Here is our target, a SinR-like protein from Enterobacterales: MARYIITYDLVNRKDYGPLIERIKKYRKWAHPLESVWIVMTDDSATKIRDDLKNCLDNDDKVLVMKTTQGASWSGLNNNVSEWIKNNPAS

And here is the 94-residue minibinder we started from: ESLRERVRRKAYENRADFERQLREAARAEGVKSPSPALLAAFRREFERQLAEVLKRVRKDDEREVRRAAYRAVVRAEQNLFGNGDAQREAILAQ

The site ran from the target's D9 through the helix bearing Y16, I20, E21 and K24, along a strand and loop from R27 to E34, and over to N77, N79 and W83. The binder met it with helices 1, 3 and 4 and the loop joining the latter two. Every structure here was computed, and every verdict on binding came from a prediction about the interface, with nothing measured. Each trial was built on the best design so far, which I'll call the reference.

Trial 1 was R15K/Q87F, and it was predicted to match the reference. The binder's position 15 had no lasting contact as arginine or lysine. On helix 4, phenylalanine lay against the target's W29 just as glutamine had, so a ring there brought no evident gain.

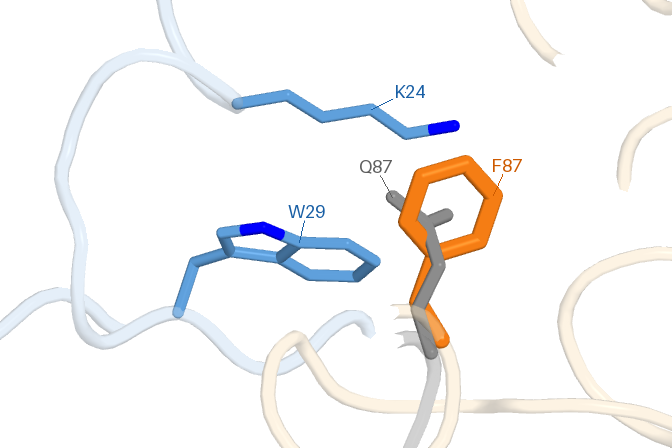
Q87F beside the target's K24 and W29, with the old side chain in gray, the new one in orange and target residues in blue. In every panel, a dashed line is a polar contact in that particular model; some don't hold up in repeat predictions, and the text doesn't count them.

When Y70M was applied in trial 2, predicted binding went down. The tyrosine on helix 3 had rested against the target's Y16 and I20, whereas methionine reached only Y16. A broad, rigid ring probably covered this hydrophobic patch better than a thin, flexible chain.

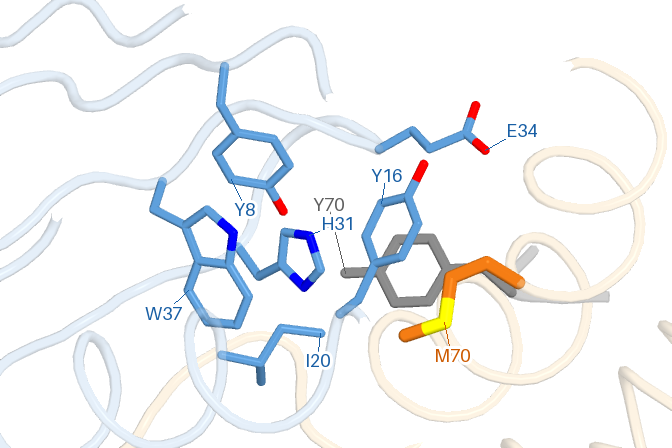
Y70M near the target's Y16, I20, H31 and W37.

In trial 3 we put in F18L/Q21R, and predicted affinity fell sharply. On helix 1, F18 had only grazed the target's K24, while Q21 had hydrogen-bonded to the target's G17 backbone and leaned on its E21. The variant could not be placed reliably, so I can't say which mutation did the damage.

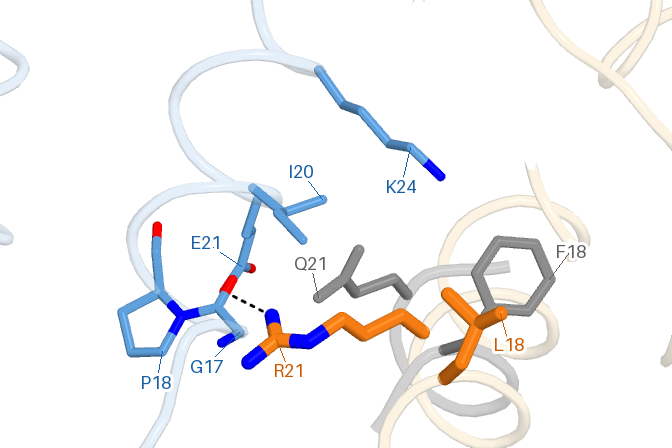
F18L and Q21R near the target's G17, I20, E21 and K24.

With R20Y in place, trial 4 matched the reference in the prediction. The arginine on helix 1 had formed a salt bridge with the target's E21, which tyrosine merely brushed. Apparently that bridge was dispensable.

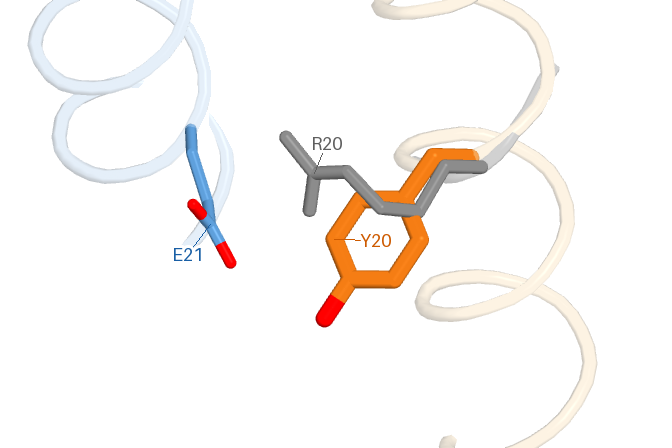
R20Y beside the target's E21.

So here was the deal with trial 5, N83D/A86S: it was expected to bind about the same. In the binder's loop, aspartate stayed against the target's A30 and W83 but, lacking asparagine's amide donor, lost the hydrogen bond to the N79 backbone. Serine on helix 4 gained one to N79, perhaps offsetting that loss.

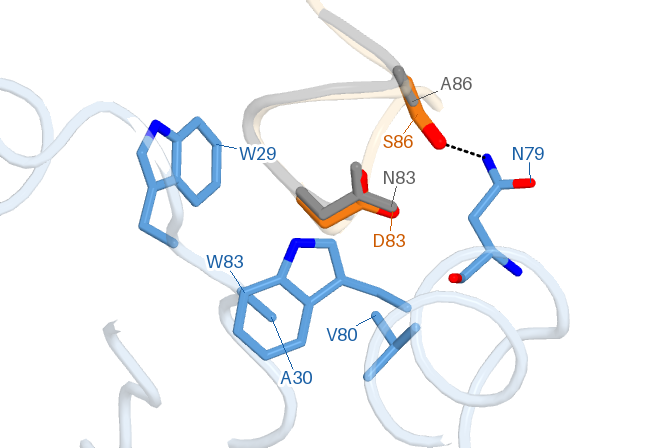
N83D and A86S near the target's A30, N79 and W83.

Following R67E/Y70F in trial 6, the target was predicted to be bound as well as by the reference. The binder's position 67 hardly met the target with either charge. Phenylalanine kept contact with both Y16 and I20 on the target, which suggested that tyrosine's ring mattered more than its hydroxyl.

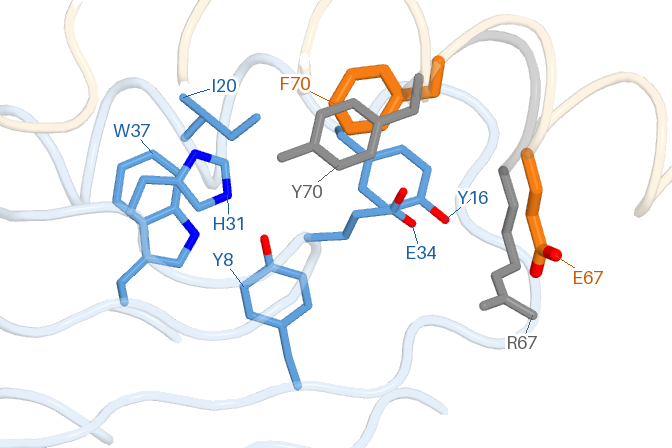
R67E and Y70F near the target's Y16, I20 and E34.

Trial 7 was G84N, and it was predicted to outperform the reference. Glycine, at the start of helix 4, had offered just a backbone hydrogen bond with the target's W29. Asparagine kept that, settled against R27, K28 and W29, and added hydrogen bonds to the R27 and W29 backbone and to W83. Its small amide, both donor and acceptor, seemed well suited to the polar groups along this strand. We carried G84N forward.

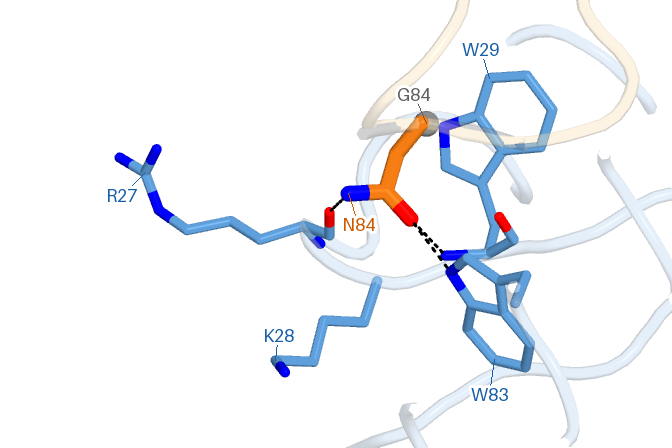
G84N among the target's R27, K28, W29 and W83.

When E24A/G82R was applied in trial 8, predicted binding went down steeply. Alanine removed a binder charge that had sat near the target's like-charged E21. In the loop, arginine kept glycine's backbone hydrogen bond with the target's H31 and pressed against N77 and N79. The binder's F81 lost its backbone bond to N79, and its R20 lost the bridge to E21. I suspected crowding at the loop, though the pair couldn't establish that.

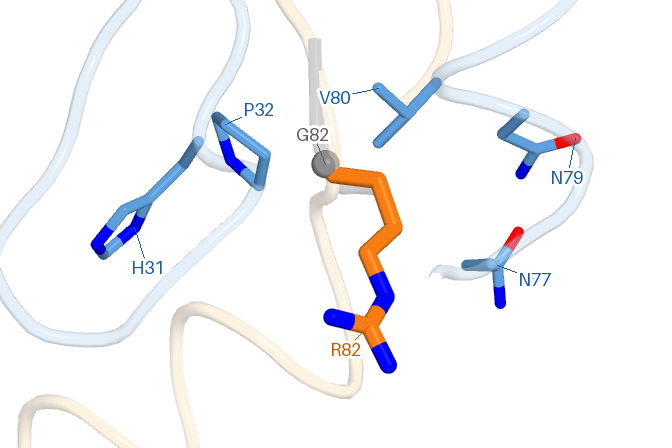
G82R near the target's H31, N77 and N79.

We put in R71F for trial 9, and predicted affinity fell. Phenylalanine on helix 3 still touched the target's E34 but could not form arginine's salt bridge. The binder's R75 took up a bridge to E34, while its R67 lost one to D9. A positive charge at 71 seemed to suit this acidic spot better than a ring.

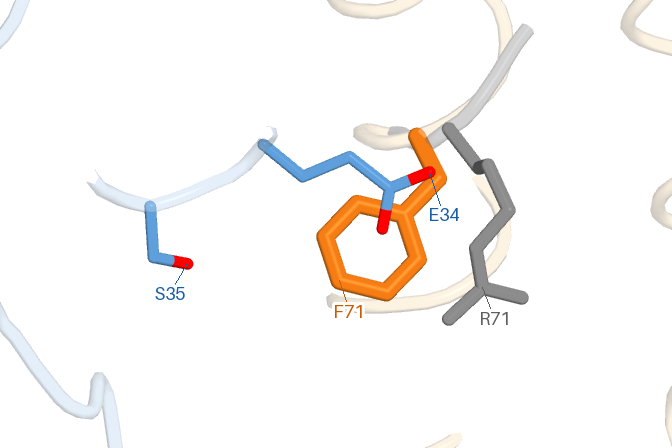
R71F beside the target's E34 and S35.

With Q78M/Q87Y in place, trial 10 outperformed the reference in the prediction. On helix 3, methionine gave up glutamine's hydrogen bond to the target's H31 backbone but stretched across H31, L33 and E34. Tyrosine at 87 traded a hydrogen bond to the target's K24 for close contact with it, and still covered W29. The binder's R75 also bridged to E34. Broader nonpolar contact was a plausible source of the gain, though neither mutation could claim it alone. We kept both.

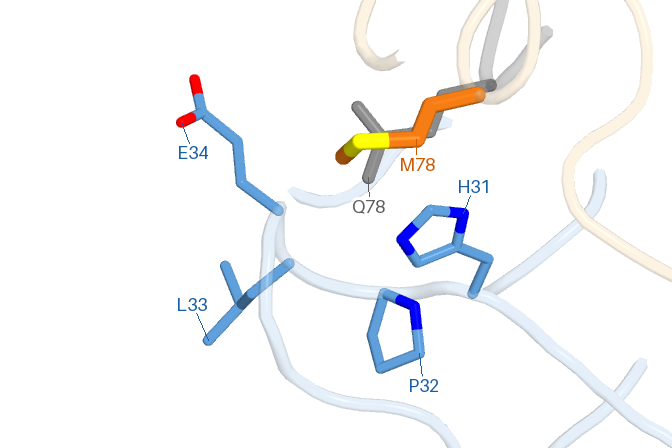
Q78M along the target's H31, P32, L33 and E34.

As for trial 11, the E77M/N84W variant was expected to bind worse. Methionine on helix 3 found the target's I20 and W37 but gave up glutamate's salt bridge with K24 and hydrogen bond to H31. Tryptophan at 84 lost the contact with K28 and the side-chain hydrogen bonds to the target's W29 backbone and W83. The binder's Y87 also slipped off K24. Here, the added hydrophobic surface apparently failed to repay the lost polar pairings.

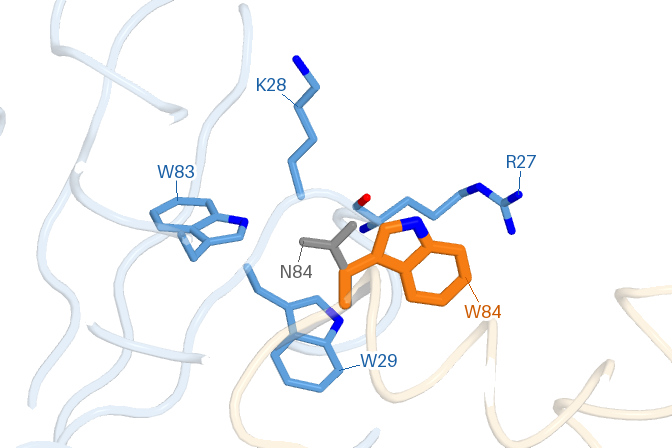
N84W among the target's R27, K28, W29 and W83.

Following R63E/Y87T in trial 12, the target was predicted to be bound worse than by the reference. Position 63 on helix 3 touched the target's V11 with either charge. Threonine at 87 was too short to replace the tyrosine, leaving the target's K24 and scarcely reaching W29. That looked the likelier cause, although the charge reversal may have contributed.

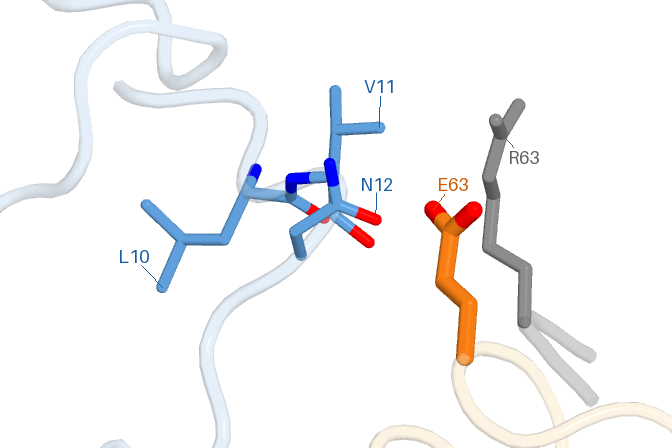
R63E near the target's L10, V11 and N12.

Trial 13 was E24D, predicted to match the reference. Shortening this helix 1 side chain still left a negative charge near the target's E21, so any repulsion presumably remained.

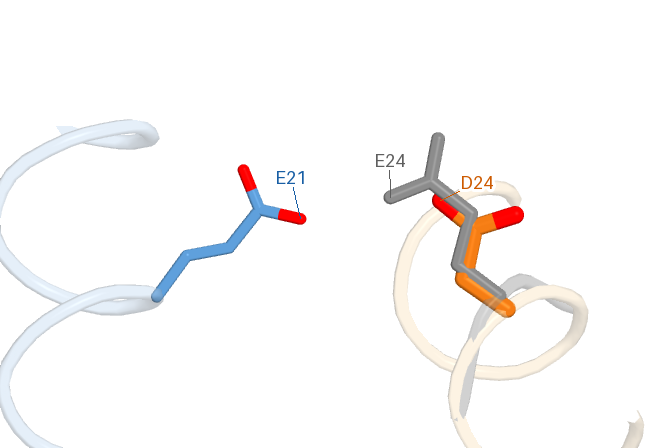
E24D beside the target's E21.

When G82M was applied in trial 14, predicted binding went down drastically, and the model no longer found a trustworthy placement. Glycine had held the binder's loop against the target's H31, backbone to backbone. This time the mutation stood alone, and together with the arginine variant it suggested that the loop needed glycine's small size or its freedom to adopt unusual backbone angles.

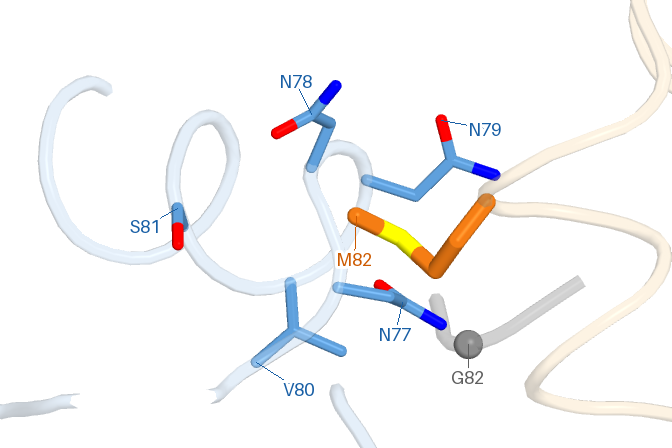
G82M laid onto the earlier design's pose, near the target's N77, N78, N79 and V80.

In trial 15 we put in R67M, and predicted affinity held. In this reference the arginine formed a salt bridge with the target's D9, whereas methionine only skimmed Y16. As with the earlier glutamate, position 67 seemed tolerant, so a bridge in the model was not necessarily a valuable one.

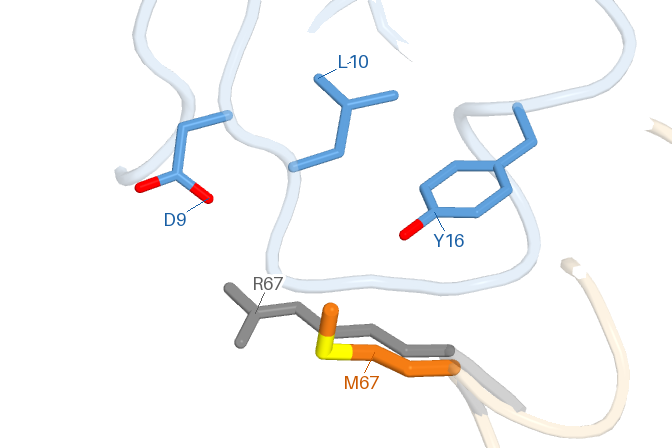
R67M near the target's D9, L10 and Y16.

With R66H in place, trial 16 matched the reference in the prediction. The arginine on helix 3 had hydrogen-bonded to the target's V11 backbone and lain along N12 and K14. Histidine touched R13 instead, so this target loop appeared to accept different partners.

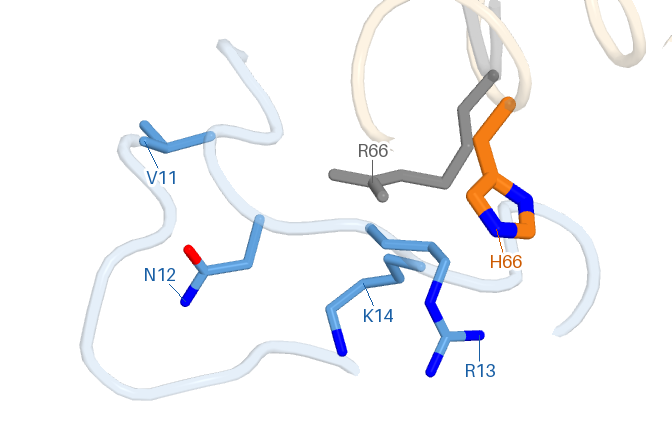
R66H beside the target's V11, N12, R13 and K14.

The deal with trial 17, M78Q/Y87L, was that it was expected to bind far worse. Glutamine regained its hydrogen bond to the target's H31 backbone but let go of L33 and E34, and the binder's R75 lost its bridge to E34. Leucine kept the target's W29 but missed K24. This supported the value of methionine and tyrosine together, without separating their shares.

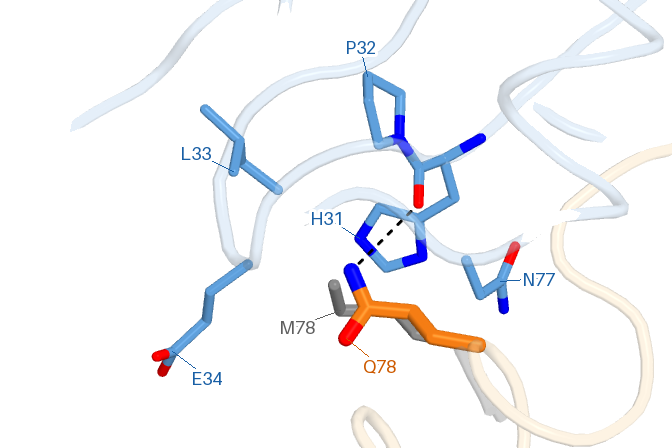
M78Q near the target's H31, L33, E34 and N77.

Following E24R/R66Y in trial 18, the target was predicted to be bound better than by the reference. Arginine at 24 turned a like-charge encounter with the target's E21 into a salt bridge, replacing the one from the binder's R20. Tyrosine at 66 lay against the target's K14, giving up the V11 and N12 contacts. Meanwhile the binder's F18 and Y70 gained contact with I20, and its Q21 regained the G17 hydrogen bond. The charge reversal was an appealing explanation, but it was never tested alone. Both mutations were carried forward.

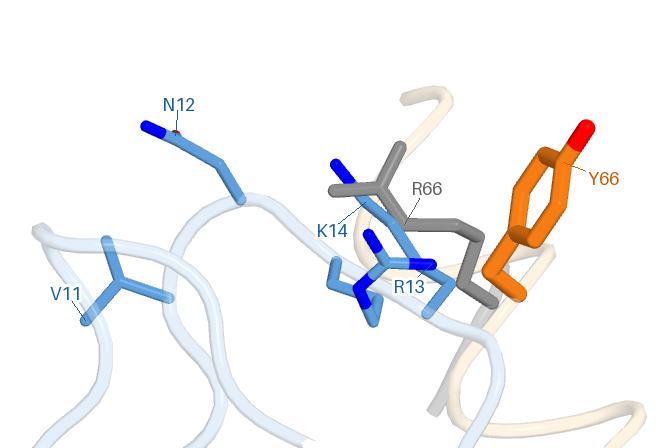
R66Y beside the target's V11, N12, R13 and K14.

Trial 19 was L22I/N83D, predicted to match the reference. Position 22 on helix 1 had no persistent target contact either way. Aspartate at 83 again lost the hydrogen bond to the target's N79 backbone while staying against A30, N79 and W83. With no serine at 86 to compensate this time, that bond looked expendable.

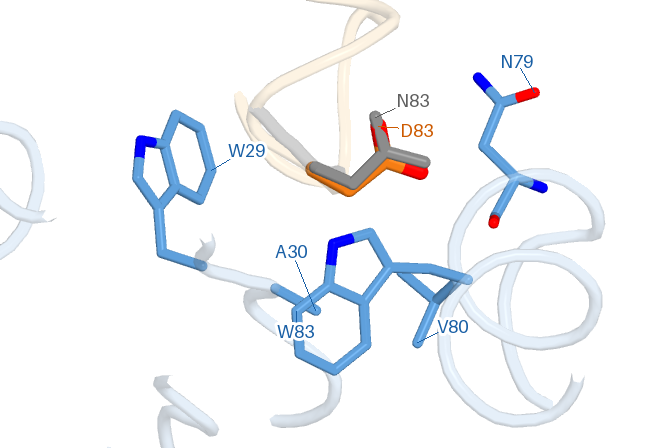
N83D near the target's A30, N79 and W83.

The best design overall was therefore the one from trial 18, carrying E24R/R66Y/Q78M/G84N/Q87Y and predicted, with a confidently modelled interface, to bind far better than the start: ESLRERVRRKAYENRADFERQLRRAARAEGVKSPSPALLAAFRREFERQLAEVLKRVRKDDEREVYRAAYRAVVRAEMNLFGNNDAYREAILAQ

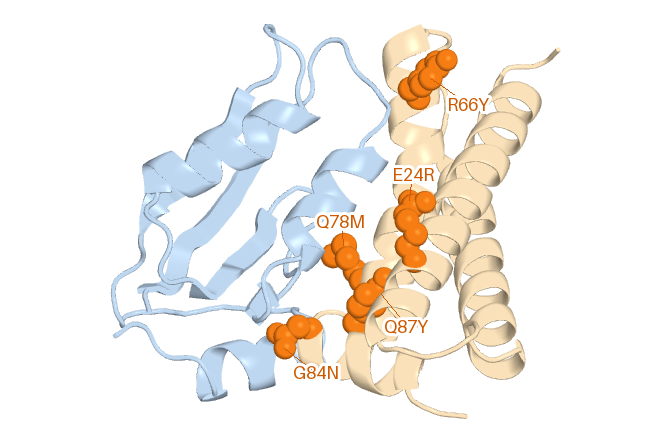
The final complex, with the target in pale blue, the binder in pale orange and side chains that differ from the start as orange spheres.

So what did this target want? The predictions favored a binder with glycine at 82, close against the target's H31, and asparagine at 84, hydrogen-bonding along R27 to W29. Those were the clearest lessons from single mutations, along with an aromatic ring at 70 over the target's Y16 and I20 and arginine at 71 facing E34.

From paired mutations, they favored methionine at 78 across the target's H31, L33 and E34, with tyrosine at 87 over K24 and W29. They also favored arginine at 24 opposite the target's E21, together with tyrosine at 66. The binder's E77, paired with the target's K24 and H31, seemed worth keeping, as did its F18 and Q21, whereas positions 15, 20, 22, 67 and 83 tolerated the changes tried.

Above all, the predictions argued against a bulky side chain at the binder's position 82. They also discouraged giving up the ring at 70, undoing the pair at 78 and 87, and trading the polar partners at 71, 77 and 84 for hydrophobic bulk.